User: My target is ribosome-binding factor A: MPKTFHRTDRVSAQLRRELGTLVHNAVREHGLPSVSVSDVEITRDMAHAKVFVTALMPERSAEAVAGLKELGYRLRMDLARAMKLRHVPELHFHYDDSVDRGEHIDNILRDLPDTLAAEKRRESDEE

The starting design is a 65-residue minibinder: SKRKKKIKKILKEVKKEAKDFYKIMERRLKKGIDGETYKYFENKFEKLKKKVKRTIKILEKILKQ

Backbone model:
């Protein structure tokens, strides 16, 4: 499908900036685990926004997402005020597993030197 | 060899996982909307990307010998 330019691209960038600040402040104010907003996906009709967050401590990510969901109405109101818009999307918070994906790759890479060392030893039986 | 077959399988897995992961992370890094927490991960991502690239080159060399 050819991509066409939509207003949602500009609004999405602005929403991501404002949400980053609002989420950062909210987690601090409410004693939630520290998270960052890593992506925002907005529907074309501007009715819904998927807000992806990542945590420094992945094991606490479920706590952070649950807390942000409870604050969703307040965050939406703050967002509307910050953007000076009468209508902003309803916010849906999701955990971003990109850190876990990176860790999985790193684990594969960490085990490889042992695998390569074992292969080298077997190939050098001629020594 | 049996070990080269395993390395080939791992190489395929790493390339696939890295491709998907890079796409996601490149989008997020371009958008950089949360400065403090995201900066913490940004350095880790660049280091991982370099490590993956080097490792793929090494594995491909081994498989070509």
């Amino acid at each position: 499908m050819p991509k066409t330019f939509h207003r949602t691209d500009r609004v999405s960038a602005q929403l991501r900036r404002e949400l980053g600040t609002l989420v950062h402040n909210a987690v601090r104010e409410h004693g939630l685990p520290s998270v960052s907003v890593s992506d925002v996906e907005i529907t074309r009709d501007m009715a819904h926004a998927k807000v992806f967050v990542t945590a420094l401590m992945p094991e606490r990510s479920a706590e952070a997402v649950a807390g942000l969901k409870e604050l969703g109405y307040r965050l939406r109101m703050d967002l509307a005020r910050a953007m000076k818009l009468r209508h902003v999307p309803e916010l849906h918070f999701h955990y971003d597993d990109s850190v876990d994906r990176g860790e999985h790759i790193d684990n594969i890479l960490r085990d490889l030197p042992d695998t390569l060392a074992a292969e080298k030893r077997r190939e050098s039986d001629e020594e | 060899s049996k070990r080269k077959k395993k390395i080939k399988k791992i190489l395929k897995e790493v390339k696939k996982e890295a491709k998907d992961f890079y796409k996601i992370m490149e989008r997020r890094l371009k958008k950089g909307i949360d400065g403090e927490t995201y900066k913490y991960f940004e350095n880790k991502f660049e280091k991982l990307k370099k490590k993956v690239k080097r490792t793929i080159k090494i594995l491909e060399k081994i498989l070509k010998q």

How does it sit on the target?

Advisor: Every structure and binding outcome here is computed, with no measured affinity behind it. The binder has two helices joined by a loop. Its Ile7, Ile10, Val14, Phe21, Leu48 and Leu59 line a hydrophobic helical stripe formed by target Ile105, Leu109, Leu112 and Leu116. Nearer the loop, binder Arg27, Arg28 and Lys31 pair with an acidic patch of target Asp39, Glu41 and Asp96, while binder Tyr40 and Phe41 rest around target Leu56.

User: What would you expect Ile33Gln with Asp34Leu to do to binding? In the binder's loop, Ile33 rests on target Arg16 and Val37, and Asp34 grazes target Gly20, Ser36 and Val37.

Advisor: Probably nothing, going by the predictions, so the start remains the incumbent, the best design so far. Gln33 only brushes target Arg16 and Arg17, and Leu34 has no lasting partner, suggesting the original loop contacts contribute little.

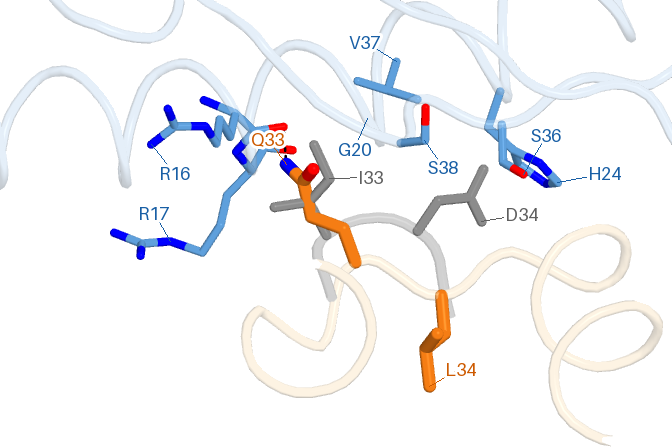
Ile33Gln and Asp34Leu near target Arg16, Arg17 and Val37, with old side chains gray, new ones orange and target residues blue. These views use one predicted model apiece and draw its polar contacts as dashes; some don't hold up in repeat predictions, and the text doesn't count them.

User: How would Lys4Ile, Asp34Gln and Gln65Lys change engagement? Lys4 skims target Glu123, Asp34 has those same faint contacts, and Gln65 has no regular partner.

Advisor: Predicted engagement is about the same, and the incumbent stays. Ile4 still skims target Glu123 and the other two hold nothing steadily, so these positions look peripheral.

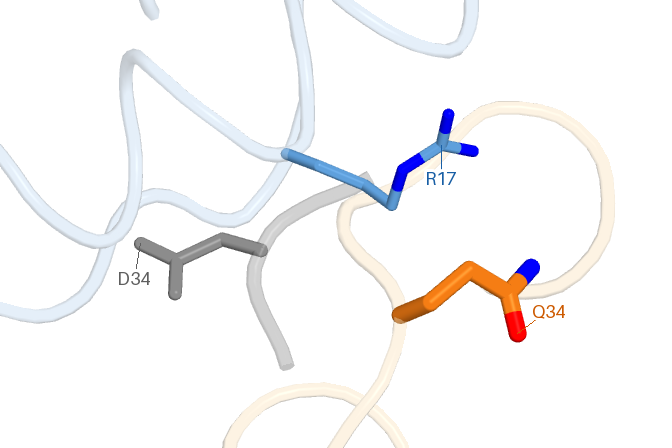
Asp34Gln near target Arg17, with the old binder overlaid on the new pose.

User: What's the verdict on Tyr40Arg with Phe41His? Both second-helix rings touch target Leu56, and Phe41 also meets target Thr54 and Val99.

Advisor: Neutral: predicted binding is essentially unchanged, and neither is kept. Both new residues let go of the target, and binder Leu48 leaves target Asp106. The contacts don't explain why this costs so little.

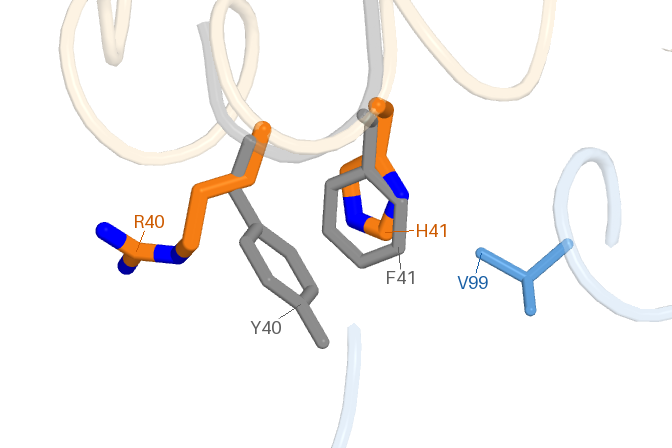
Phe41His and Tyr40Arg near target Val99, with the old binder overlaid on the new pose.

User: Where does Ile33Asp with Arg54Lys land? Ile33 sits against target Arg16 and Val37, while Arg54 in the second helix has no stable contact.

Advisor: On par with the incumbent in the predictions, so it isn't adopted. Asp33 forms a salt bridge with target Arg16, and Lys54 stays free. An ion pair may roughly replace the lost hydrophobic contact.

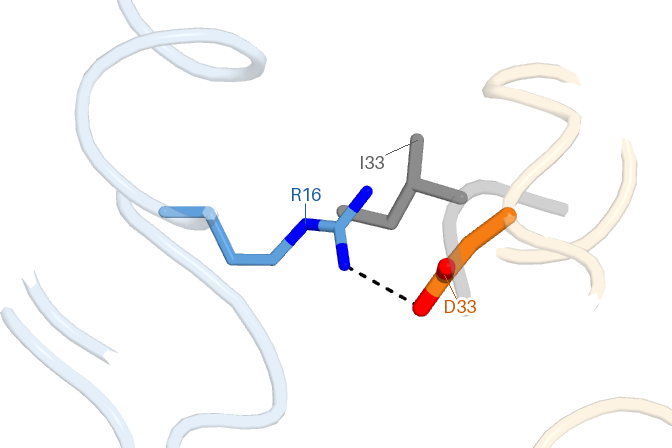
Ile33Asp beside target Arg16, with the old binder overlaid on the new pose.

User: What would you expect Val14Leu with Phe21Gln to do to binding strength? In the first helix, Val14 touches target Leu109, and Phe21 covers target Arg101, Gly102 and Ile105.

Advisor: They are predicted to weaken it greatly, so both are dropped. No reliable pose emerges. Glutamine may be a poor substitute for a flat ring over the target's glycine, or leucine may crowd position 14. This round can't separate them.

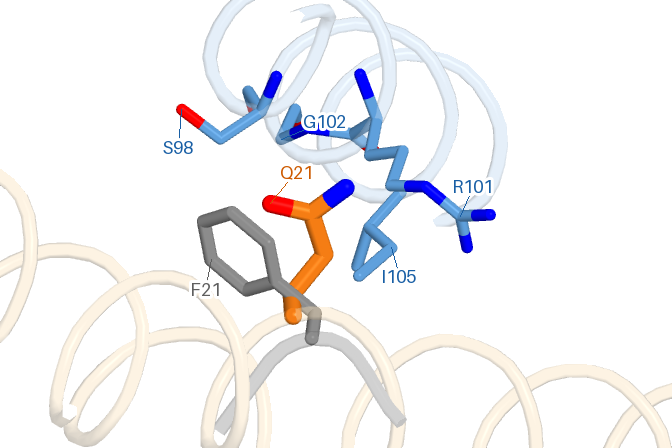
Phe21Gln placed on the earlier pose, near target Arg101, Gly102 and Ile105.

User: How would Phe21Tyr with Thr55Gly affect engagement? Phe21 covers that same patch, and Thr55 in the second helix meets target Leu109.

Advisor: They strengthen predicted engagement, and both enter the incumbent. Tyr21 retains target Arg101, Gly102 and Ile105, while Gly55 only grazes target Leu109 and Leu112. Binder Arg3 gains target Lys120, but binder Ile10 loses target Leu112. Keeping a ring plausibly preserves the fit, though the contacts don't explain the gain.

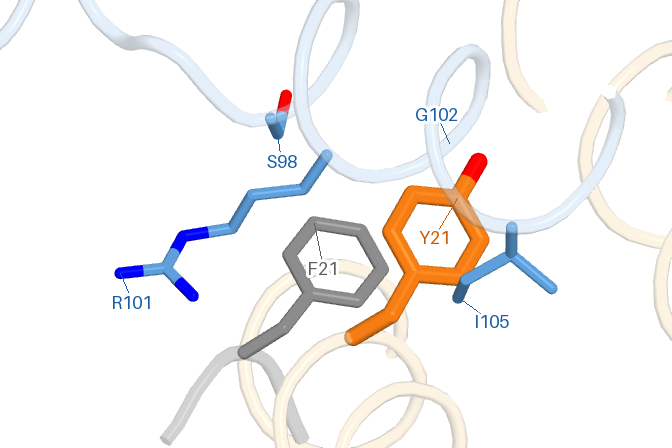
Phe21Tyr against target Arg101, Gly102 and Ile105.

User: What's the verdict on Arg27Lys with Lys31Arg? Late in the first helix, Arg27 now pairs with target Asp39, and Lys31 lies against target Arg16 with a backbone hydrogen bond.

Advisor: Favourable: predicted binding improves, and both carry forward. Lys27 bridges to target Glu41, and Arg31 leans on target Arg16 despite their like charges. The swap may position the positive charges better around the acidic strand.

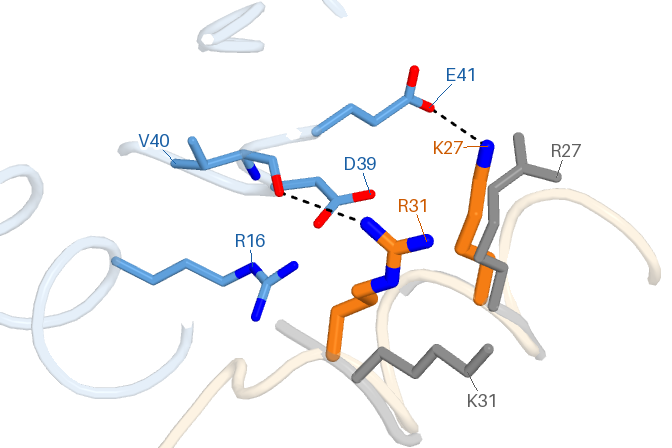
Lys31Arg and Arg27Lys near target Arg16, Asp39 and Glu41, with the old binder overlaid on the new pose.

User: Where does Lys2Arg with Ile33Phe land? Lys2 sits near the like-charged target Arg122, and Ile33 now just brushes target Ser38.

Advisor: Level in the predictions, so the incumbent stands. Arg2 bridges to target Glu126 but remains beside target Arg122, and Phe33 settles on target Ser38. Extra contacts at these edges seem worth little.

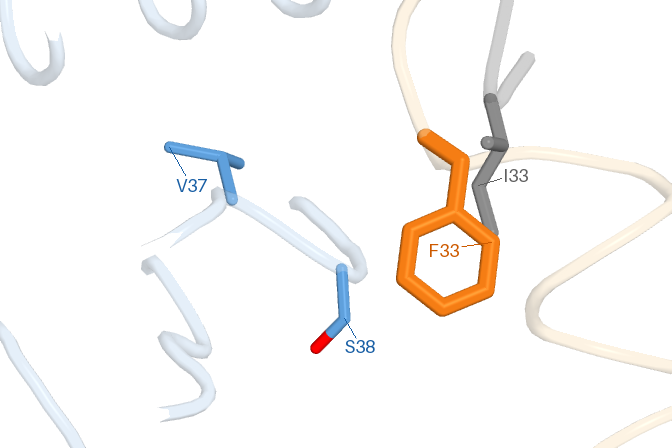
Ile33Phe beside target Val37 and Ser38.

User: Would you expect Arg3Leu with Arg31Asn to alter binding? Arg3 lies along target Glu119, Lys120 and Glu123, and Arg31 against target Arg16.

Advisor: No real change is predicted, and the incumbent holds. Leu3 keeps target Glu119 and makes a backbone hydrogen bond to target Glu123. Asn31 hydrogen-bonds with target Arg16 and Asp39. Neither position appears to require a positive charge.

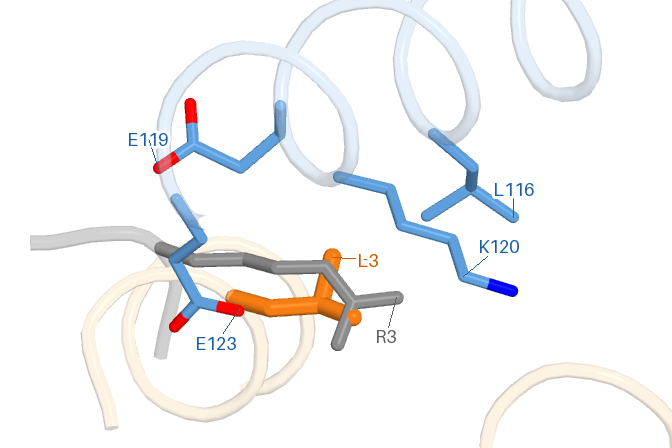
Arg3Leu near target Glu119, Lys120 and Glu123.

User: How would Arg3Leu, Glu17Leu and Phe41His change engagement? Arg3 sits as before, Glu17 touches target His104 and Ile105, and Phe41 meets target Val99.

Advisor: Modelled engagement hardly moves, so none is kept. Leu3 holds target Glu119, Leu17 inherits the glutamate's partners, and His41 skims target Thr54 and Val99. Position 17 may depend more on side-chain bulk than charge.

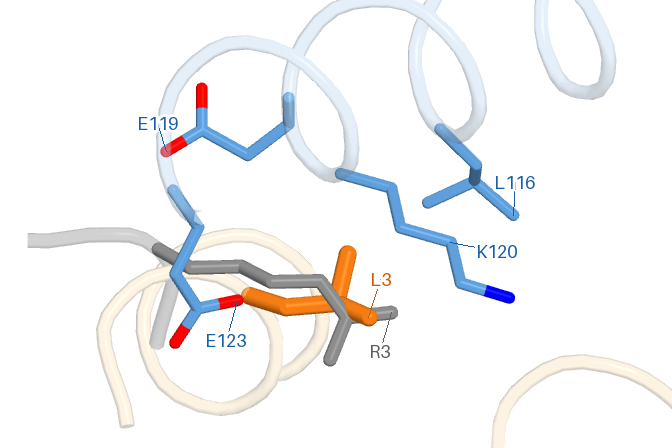
Arg3Leu beside target Leu116 and Glu119.

User: What's the verdict on Ile7Leu, Ala18Leu and Tyr21Met? Along the first helix, Ile7 meets target Leu116, Ala18 grazes target Ile105, and Tyr21 covers target Arg101, Gly102 and Ile105.

Advisor: Unfavourable, with far weaker predicted binding and no dependable pose, so all are discarded. Losing the ring is again a suspect, but so are crowding at 18 and altered branching at 7.

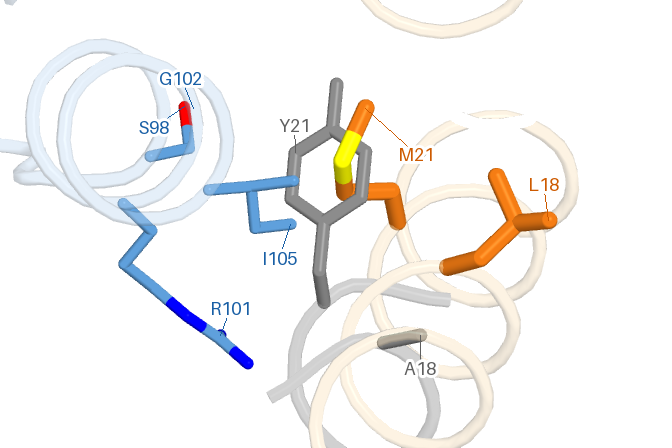
Tyr21Met and Ala18Leu near target Arg101, Gly102 and Ile105.

User: Where does Glu13Thr with Asp20Glu land? In the first helix, Glu13 hydrogen-bonds to target His104 and touches target Ile108, while Asp20 skims target Arg101.

Advisor: On par, as computed, leaving the incumbent in place. Thr13 only brushes target Ile108, and Glu20 still skims target Arg101. The lost hydrogen bond seems dispensable.

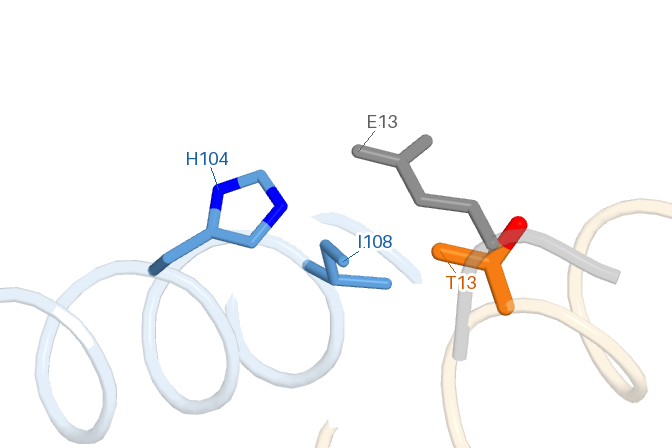
Glu13Thr near target His104 and Ile108.

User: What would you expect from Arg3Leu, Leu48Ser and Ile58Tyr? Arg3 still lies along target Glu119, Lys120 and Glu123. In the second helix, Leu48 contacts target Gly102, Ile105 and Asp106, and Ile58 grazes target Leu116.

Advisor: Predicted binding strengthens, and all three join the incumbent. Leu3 reaches target Leu116, Ser48 hydrogen-bonds to target Asp106, and Tyr58 spans target Leu112 and Leu116. Earlier rounds containing Leu3 are neutral, which hints that the new hydrogen bond or the larger ring matters more, though neither is isolated.

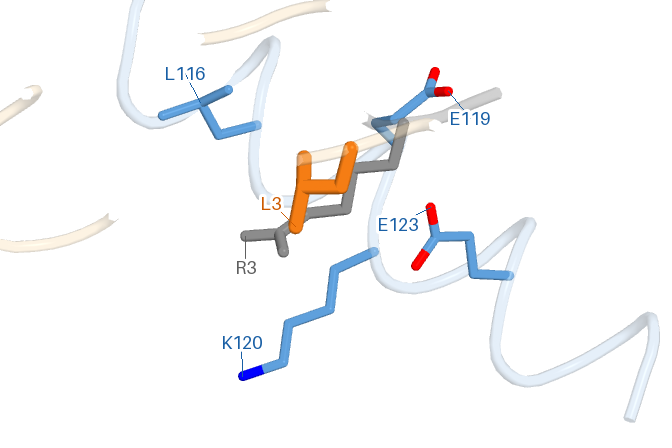
Arg3Leu near target Leu116, Glu119 and Glu123.

User: How would Glu17Thr with Arg28Ala change engagement? Glu17 touches target Ile105. Arg28, also in the first helix, rests on target Ser38 and bridges target Asp39 and Asp96.

Advisor: They sharply weaken predicted engagement and are dropped. No convincing pose remains. Alanine cannot link the two acids, which is the likeliest cause, although threonine's poorer helix propensity could contribute.

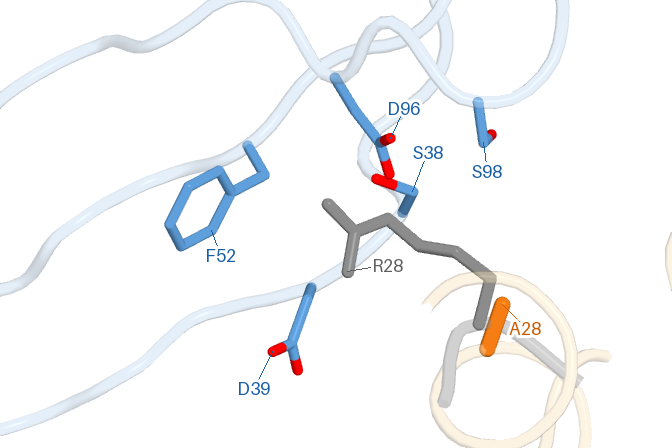
Arg28Ala near target Ser38, Asp39 and Asp96.

User: What's the verdict on Val14Phe, Arg31Gln and Val52Phe? Val14 now skims target Ile105 and Ile108, Arg31 touches target Arg16 and pairs with target Asp39, and Val52 in the second helix meets target Ile105.

Advisor: Unfavourable: computed binding is much weaker, and the incumbent stays. Yet Phe14 contacts target Ile108 and Leu109, Phe52 keeps target Ile105, and Gln31 hydrogen-bonds to target Arg16. The salt bridge from 31 disappears, but uncharged asparagine is tolerated there earlier, so crowding by the two rings seems more plausible.

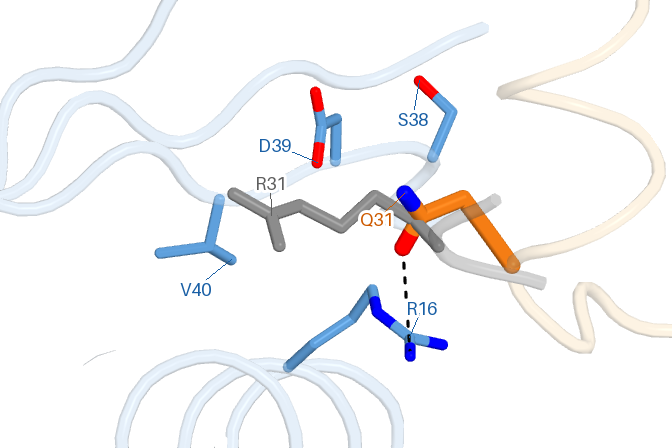
Arg31Gln near target Arg16 and Asp39.

User: Where does Lys27Glu with Val52Trp land? Lys27 pairs with target Asp39 and Glu41, and Val52 touches target Ile105.

Advisor: Far below the incumbent in the predictions, so neither is kept. Glu27 loses both salt bridges, presumably repelled by the acids. Trp52 reaches target Gly102, Ile105, Asp106 and Leu109, but binder Tyr21 loses target Ile105. Charge reversal, excess bulk or both could be responsible.

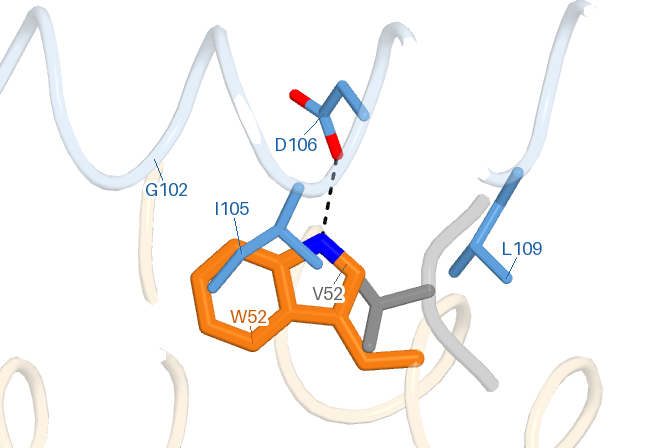
Val52Trp against target Gly102, Ile105, Asp106 and Leu109.

User: What should Gly32Ile with Phe41Tyr do to binding? Gly32 in the loop has no lasting partner, and Phe41 lies on target Ser38, Thr54 and Val99.

Advisor: They are expected to strengthen it, and both carry forward. Ile32 meets target Ser38, while Tyr41 keeps the ring's contacts and adds hydrogen bonds to target Thr54 and Asp96. A hydroxyl appears to suit this partly polar site, though the added loop packing may also help.

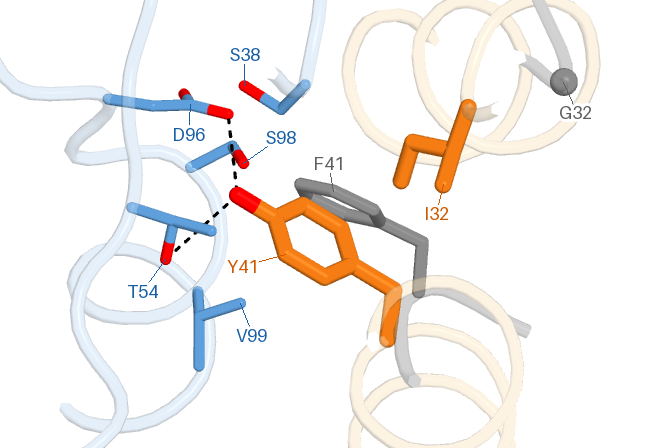
Phe41Tyr and Gly32Ile near target Ser38, Thr54, Asp96 and Val99.

User: How would Lys6Thr with Tyr41Ile change engagement? Lys6 in the first helix touches target Glu119, and Tyr41 has the contacts just described.

Advisor: Predicted engagement falls steeply, and the incumbent remains. Thr6 keeps target Glu119, but Ile41 loses the hydrogen bonds and only grazes target Thr54 and Val99. Binder Arg31 and Ile33 also lose contacts with target Arg16. Position 41 is the likelier culprit. Since histidine can replace phenylalanine there at little cost, tyrosine's hydrogen bonds may matter more than its packing.

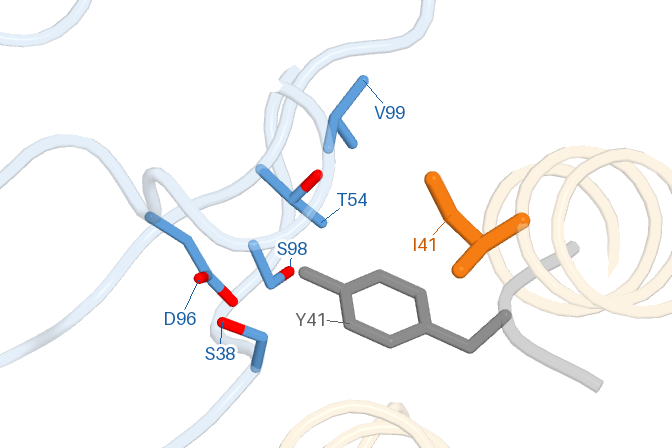
Tyr41Ile near target Thr54, Asp96 and Val99.

User: Which design is best overall, and what does this target want?

Advisor: The best carries Arg3Leu, Phe21Tyr, Arg27Lys, Lys31Arg, Gly32Ile, Phe41Tyr, Leu48Ser, Thr55Gly and Ile58Tyr. It is predicted to bind far better than the start, with a confidently modelled interface.

Its sequence is: SKLKKKIKKILKEVKKEAKDYYKIMEKRLKRIIDGETYKYYENKFEKSKKKVKRGIKYLEKILKQ

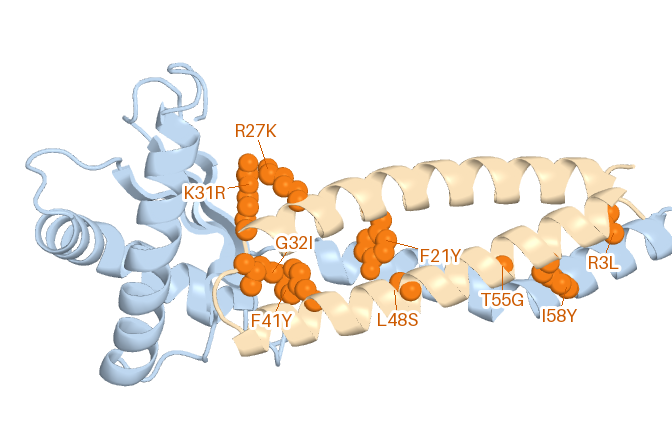
The final complex, with the target pale blue, the binder pale orange and side chains that differ from the start as orange spheres.

Because the mutations come in groups, individual preferences are inferences. Along the target's helical stripe, the predictions favor an aromatic ring at binder position 21 over target Arg101, Gly102 and Ile105, compact valines at binder 14 and 52 against target Leu109, and binder Ile7, Ile10, Tyr58 and Leu59 covering target Leu112 and Leu116.

At the acidic patch they favor positive side chains, with binder Lys27 and Arg28 pairing with target Asp39, Glu41 and Asp96. They also favor well-placed hydroxyls: binder Tyr41 for target Thr54 and Asp96, and binder Ser48 for target Asp106.

The binder's tips and loop positions 33 and 34 tolerate variety. The changes to avoid are those accompanying large predicted losses: removing the ring at 21, enlarging 14 or 52, making 27 acidic, truncating Arg28, or replacing Tyr41 with isoleucine.